# Fitting a nanobody to an Hpt domain protein

The surface this nanobody covers is a mostly helical patch on an Hpt domain protein from Aeoliella, where acidic and basic side chains lie among leucines and valines. Every structure and binding verdict here comes from computation rather than experiment.

Target sequence, possibly one domain of the protein: MSPQSVPATLRRSELGKLVDLFVSELPLRLSVIEQLVSANDRESLCRAAHQLKSSAGSYGFGDLCLYAGRVEALCRSSQTSQELLLEAVDELLDQAHRVAA

Starting nanobody (VHH): QVQLQESGGGLVQAGDSLRLSCTTSGSTFGIPPMGWFRQAPGEEREFGASIRRAGRTNYADSVKGRFTISRDNAKNTVYLQMNSLKAEDTAVYYCAAARYYRGPTVESFDYWGQGTQVTVSS

Structure prediction before any mutation:
């Protein structure tokens, strides 16, 4: 066990458990994102992307955070074409599945 | 791991349509990126079509406009609708899956079905 103090956050072993939980839940989150893009539910997709961005950033998955942030930003604009949004979602899903694998 | 089973092959006449199916199992979640490839006798295995998790599709020039790849997530199945079939389309058709999409090449796919024969007679 690491004796290191974690500043206002969790101990190293507890953070590792949260990271493991995040990775284990990714498949369900990605399935929801797939369903939301199929339904063209951009409001819900934006919320799901934001939540994924925040969690990925908190647990050190920087690339995943960037891809989720792009989906979030594109969902917010009514000018985003469906083609551009699908491209961004595919890139996010590919990056996320590399982590979950 | 991921297991793939093709169906729907057979003998048809030129000009006919045929729909191939590929059922997936063993995937942790949903249908992975999928492709259809084909191999004529004496030829190398050739890309036909692919579909990504969000639904983006890609087609080889030789089949564009005639073939359509689609998916039904509820059935864990990917389809290849082949219209206006020609004798040149005669081949064994393979479905393939990737853990993540890396392009339309044989090397980009990790799991393969056994193949289904499509024969188009004049």
């Amino acid at each position: 066990m690491s004796p290191q103090s974690v500043p206002a956050t969790l101990r190293r072993s507890e953070l590792g458990k949260l990271v493991d939980l995040f990775v284990s839940e990714l498949p369900l989150r990605l399935s929801v994102i797939e369903q939301l893009v199929s339904a063209n539910d951009r409001e819900s997709l934006c919320r799901a992307a934001h939540q994924l961005k925040s969690s990925a950033g908190s647990y050190g998955f920087g690339d995943l955070c960037l891809y989720a942030g792009r989906v979030e930003a594109l969902c917010r604009s009514s000018q985003t074409s469906q083609e551009l949004l699908l491209e961004a979602v595919d890139e996010l899903l590919d990056q996320a599945h590399r982590v979950a694998a | 791991q991921v297991q793939l089973q093709e169906s729907g092959g057979g003998l048809v006449q030129a000009g006919d349509s045929l729909r191939l199916s590929c059922t997936t199992s063993g995937s942790t979640f949903g249908i992975p990126p999928m492709g259809w490839f084909r191999q004529a006798p004496g030829e190398e295995r050739e890309f036909g079509a692919s579909i990504r998790r969000a639904g983006r599709t890609n087609y080889a020039d030789s089949v564009k406009g005639r073939f359509t790849i689609s998916r039904d997530n509820a059935k864990n199945t990917v389809y290849l609708q082949m219209n206006s079939l020609k004798a040149e389309d005669t081949a064994v058709y393979y479905c393939a899956a990737a853990r993540y999409y890396r392009g339309p090449t044989v090397e980009s796919f990790d799991y393969w079905g056994q193949g289904t024969q499509v024969t188009v007679s004049s």

Residues are numbered sequentially along each chain, not by an antibody scheme. CDR1, CDR2 and CDR3 are the binder's three variable loops.

## Design 1

Q: How would Phe29Trp/Arg52Asp/Tyr100Ile/Tyr101Trp change the binder's engagement with the target?

A: It is predicted to weaken engagement. The swaps span all three loops and include a charge reversal, so none can be blamed alone. Neither this design nor the start can be placed reliably on the target, leaving no contacts to compare.

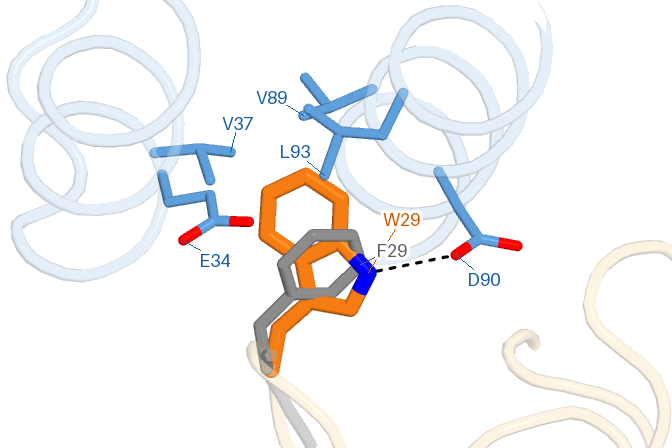
Phe29Trp near target Glu34, Val37 and Leu93, with the old binder overlaid on the new pose (old side chain gray, new orange, target residues blue). Dashes in these pictures mark polar contacts in a single prediction; a bond that most other predictions lack is treated as absent in the text.

## Design 2

Q: What binding outcome is expected for Tyr101Gln relative to the start?

A: Likely comparable. In CDR3, Gln101 rests against target Asp90 and hydrogen-bonds to its backbone. An amide suits that role, but it brings no clear advantage and is not kept.

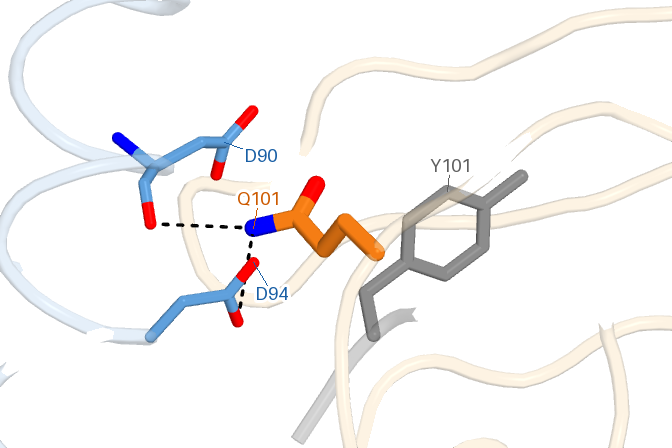
Tyr101Gln with target Asp90 and Asp94.

## Design 3

Q: Would Arg52Trp disrupt binding to the target?

A: Yes, predicted binding suffers. A flexible, positive side chain in CDR2 becomes a bulky aromatic one. The binder's placement remains uncertain, so contacts cannot explain the loss.

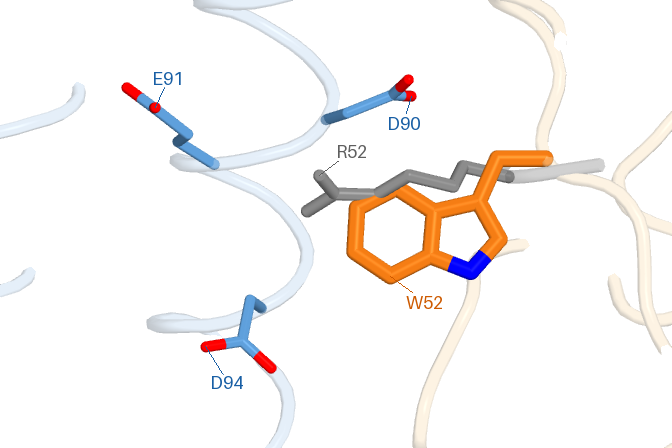
Arg52Trp with target Asp90, Glu91 and Asp94.

## Design 4

Q: Should Phe29Tyr be considered a gain-of-binding variant?

A: No, its computed effect is neutral. Tyr29 in CDR1 lies against target Pro27, a common pairing for an aromatic ring. The added hydroxyl offers no evident benefit, and Phe29 stays.

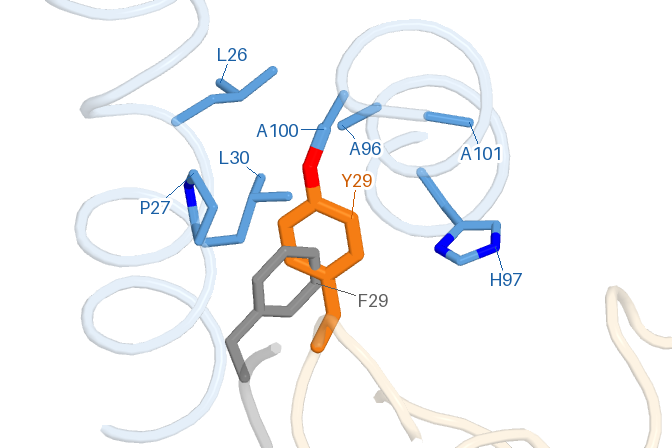
Phe29Tyr with target Pro27, Leu30 and His97.

## Design 5

Q: Would you expect Arg52Asn to loosen this binder's hold?

A: Yes, the modelled hold loosens. Asparagine keeps this CDR2 position polar but gives up arginine's reach and charge. Without a dependable pose, the cause stays open.

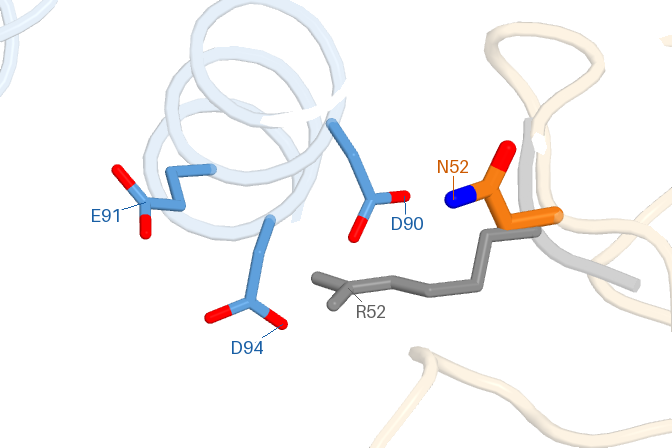
Arg52Asn with target Asp90, Glu91 and Asp94.

## Design 6

Q: Does the Arg52His variant hold on to the target more tightly?

A: Seemingly not; its predicted grip loosens. Histidine is shorter than arginine and mostly uncharged, but again no trustworthy contacts connect that chemistry to the result.

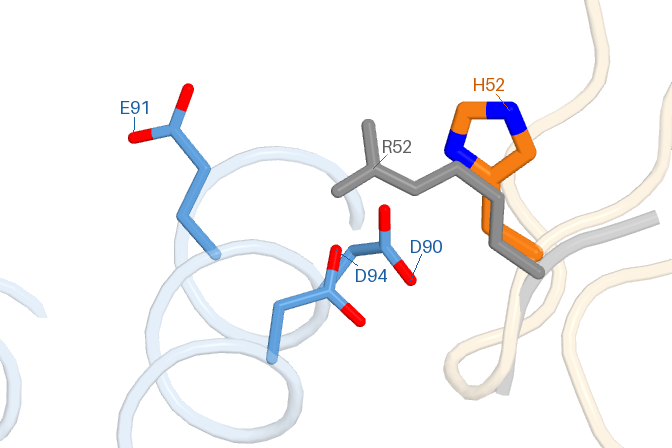
Arg52His with target Asp90, Glu91 and Asp94.

## Design 7

Q: How would Arg56Glu change engagement with the target?

A: Computed engagement weakens. The swap turns a positive CDR2 residue negative, which may be unwelcome near the target's acidic side chains. That is only an inference, since neither design settles into a reliable pose.

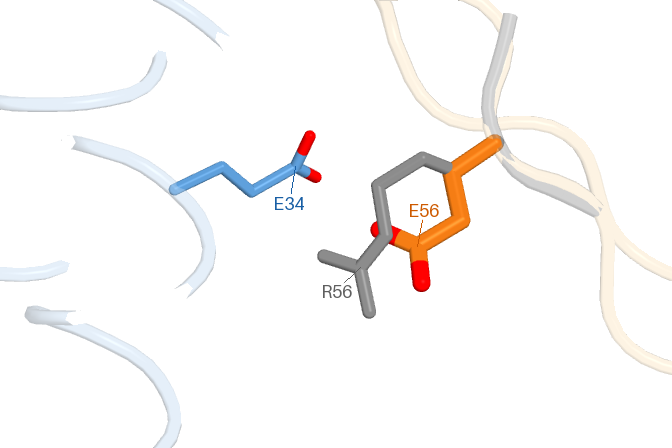
Arg56Glu with target Glu34, the old binder overlaid on the new pose.

## Design 8

Q: How is Arg52Ser expected to bind relative to the start, still the best design so far?

A: Likely about as well. Ser52 hydrogen-bonds to target Asp90, perhaps making up for whatever arginine supplies. Serine is also short and uncharged, so lost reach or charge alone cannot explain the other results at this position. Arg52 stays.

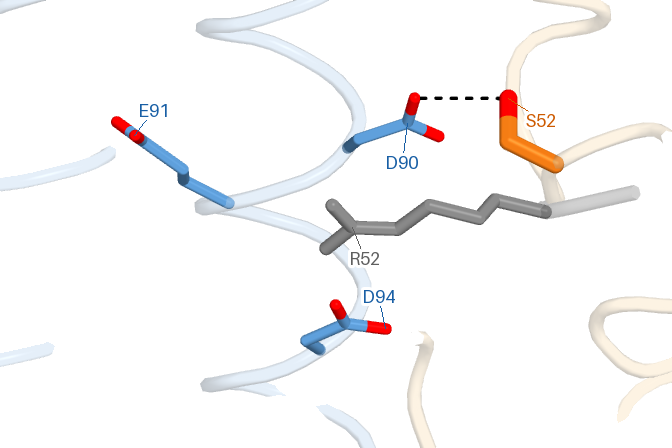
Arg52Ser with target Asp90, Glu91 and Asp94.

## Design 9

Q: Would Ala54His disrupt binding to the target?

A: No, it is predicted to enhance binding. The binder now takes a well-defined pose, with His54 in CDR2 nestled against target Leu86 and Asp90. A polar ring plausibly suits this border between hydrophobic and acidic surface. The swap is carried forward.

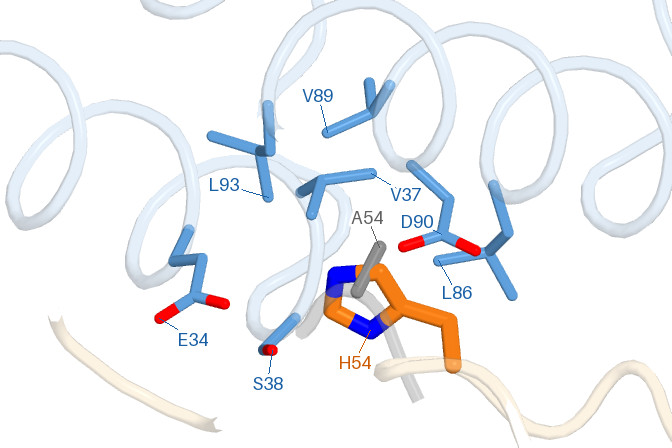
Ala54His with target Glu34, Leu86, Val89 and Asp90.

## Design 10

Q: Should Gly30Tyr be considered a gain-of-binding variant?

A: No, it shows a large predicted loss against the best design so far. Gly30 in CDR1 has no lasting contact with the target, yet with tyrosine there the pose becomes uncertain. The loop may need glycine's flexibility or small size.

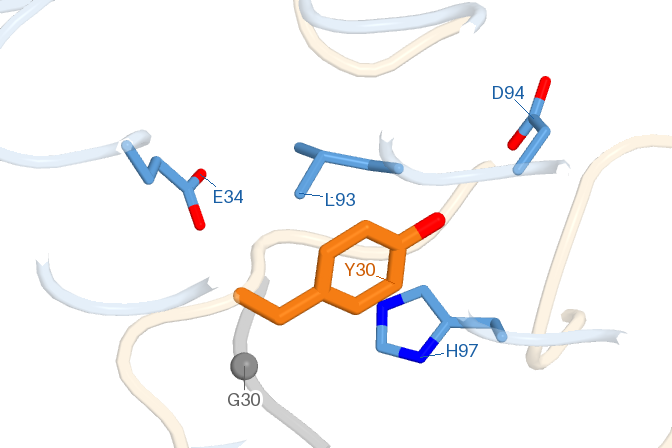
Gly30Tyr with target Glu34, Leu93, Asp94 and His97.

## Design 11

Q: Would you expect Arg99His to loosen the binder's hold?

A: Yes, the computed hold loosens. Arg99 in CDR3 only grazes target His97 and Ala101, whereas His99 makes a backbone hydrogen bond to His97. Meanwhile, binder Arg53 trades its hydrogen bond to the target's Asp90 backbone for one to His97. The rearrangement may be unfavorable, though the contacts do not clearly show why.

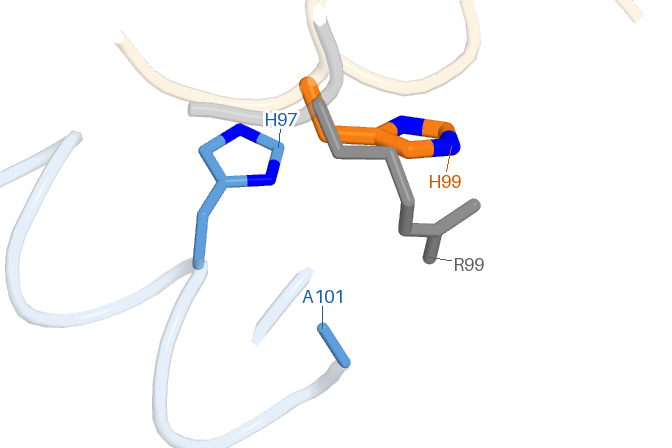
Arg99His with target His97 and Ala101.

## Design 12

Q: Does the Arg53Trp variant hold on more tightly?

A: Seemingly yes, by prediction, and it becomes the best design so far. Arg53 in CDR2 forms salt bridges with target Asp90 and Asp94, hydrogen-bonds to the Asp90 backbone and touches Leu93. Trp53 instead lies across Asp90, Leu93 and His97 and hydrogen-bonds to Asp94.

Binder Phe29 also gains contact with target Leu30, Ser31 and Leu93, while losing its backbone hydrogen bond to His97. Broader packing, helped by a ring that can still donate a hydrogen bond, appears to outweigh the lost salt bridges.

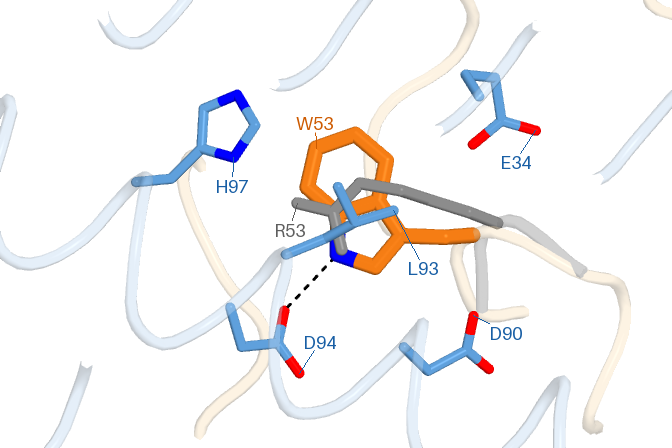
Arg53Trp with target Asp90, Leu93, Asp94 and His97.

## Design 13

Q: How would Phe29Leu/Arg56Leu/Tyr100Leu/Tyr101Asp change engagement?

A: Modelled engagement weakens greatly. Before the swaps, binder Phe29 touches target Leu30, Ser31, Glu34, Leu93 and His97, and Arg56 meets target Glu87. In CDR3, Tyr100 covers target Asp94, His97 and Arg98, while the Tyr101 backbone hydrogen-bonds to Asp94. Afterwards, no reliable pose remains. Lost aromatic surface is a plausible cause, but the four effects cannot be separated.

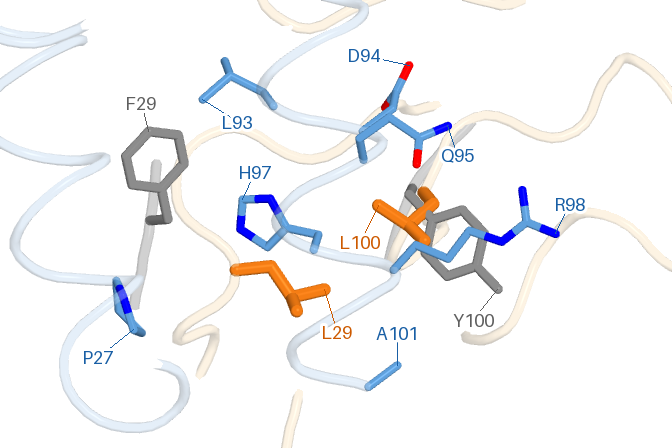
Phe29Leu and Tyr100Leu overlaid on the earlier design's pose, with target Pro27, Leu93, Asp94, His97 and Arg98.

## Design 14

Q: What is expected of Tyr100Lys relative to the best design so far?

A: Binding is likely much impaired. The swap removes the ring that lies on target Asp94, His97 and Arg98, and the binder's placement becomes unclear. Lysine could in principle pair with aspartate, but it lacks a flat face and may be repelled by Arg98.

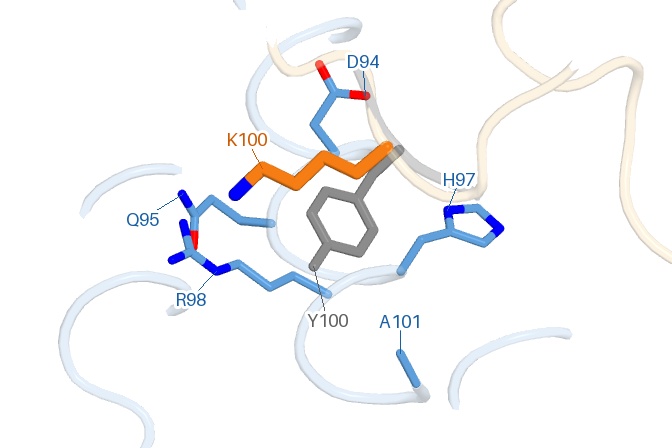
Tyr100Lys overlaid on the earlier design's pose, with target Asp94, His97 and Arg98.

## Design 15

Q: Would Pro32His disrupt binding to the target?

A: Yes, predicted binding is severely disrupted. Pro32 in CDR1 makes no consistent target contact, and the variant cannot be placed with confidence, so contacts give no explanation. Proline restricts the backbone and may support the loop's shape in this particular sequence.

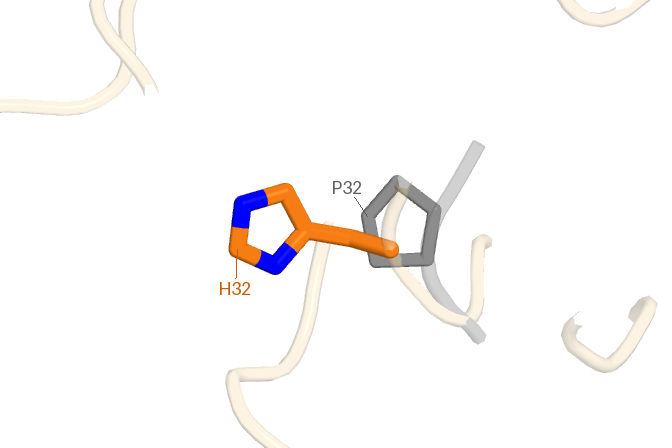
Pro32His, with no target residue near enough to be drawn.

## Design 16

Q: Should Pro32His/Pro33Tyr/His54Ala/Tyr101Glu be considered a gain-of-binding variant?

A: Yes, it gains predicted binding, and all four swaps are kept. Unlike the proline it replaces, His32 sits against target Asp90, Leu93, Asp94 and His97. Next door, Pro33 just brushes target Asp94, and Tyr33 has no stable target contact.

Returning to Ala54 gives up histidine's contact with target Glu34 and its side-chain hydrogen bonds to Glu34 and Asp90. Packing against Leu86, Val89 and Asp90 survives, as does a backbone hydrogen bond to Asp90. Binder Glu101 keeps the backbone hydrogen bond to target Asp94 and adds one to Arg98.

Elsewhere, binder Arg52 gains contact with target Asp90 and a salt bridge to Glu91. Binder Phe29 leaves target Leu30 and Leu93 for Pro27, and Trp53 stops packing against target Asp90.

No single swap earns the credit. Since Pro32His alone is strongly unfavorable, its companions may reshape the loops so that histidine can reach the target.

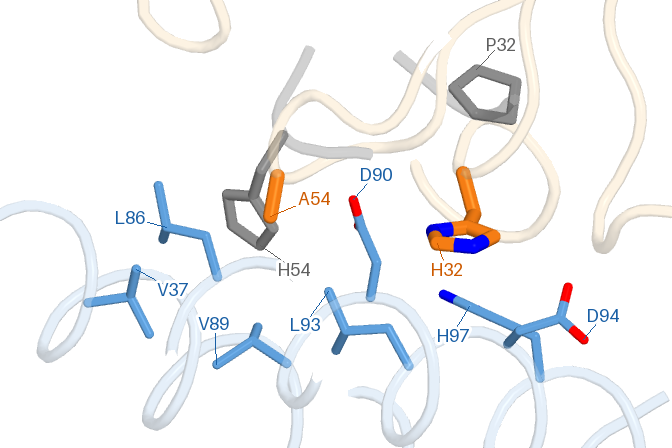
His54Ala and Pro32His with target Leu86, Val89, Asp90, Leu93, Asp94 and His97.

## The resulting binder

Design 16 is the best overall, with a confidently modelled interface and far better predicted binding than the start. Its net changes are Pro32His/Pro33Tyr/Arg53Trp/Tyr101Glu.

Final sequence: QVQLQESGGGLVQAGDSLRLSCTTSGSTFGIHYMGWFRQAPGEEREFGASIRWAGRTNYADSVKGRFTISRDNAKNTVYLQMNSLKAEDTAVYYCAAARYERGPTVESFDYWGQGTQVTVSS

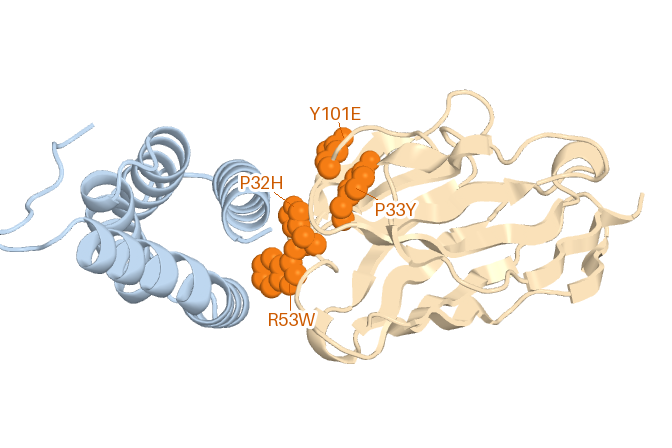
The whole final complex, with the target pale blue, the binder pale orange and side chains that differ from the start as orange spheres.

## What this target wants from a binder

The predictions favor a CDR2 anchored on target Asp90, which takes hydrogen bonds from the backbone of binder Trp53, Ala54, Gly55 and Arg56. Positive side chains at binder positions 52 and 56 pair with target Glu91. A large aromatic at 53 covers target Glu34, Val37 and Leu93. At 54, histidine helps the starting sequence, but alanine suffices against target Leu86 and Val89 in the final one.

The other loops contribute rings: binder Phe29 on target Pro27, His32 along the target helix from Asp90 to His97, and Tyr100 on target His97 and Arg98. Binder Arg99 touches target Ala101. Binder position 101 bonds through its backbone, so its side chain seems less constrained.

The predictions disfavor tyrosine at binder position 30, tryptophan, asparagine or histidine at 52, glutamate at 56, histidine at 99 and lysine at 100. They also argue for judging loop swaps in context, since histidine at 32 appears in the best design yet fares very poorly when introduced alone.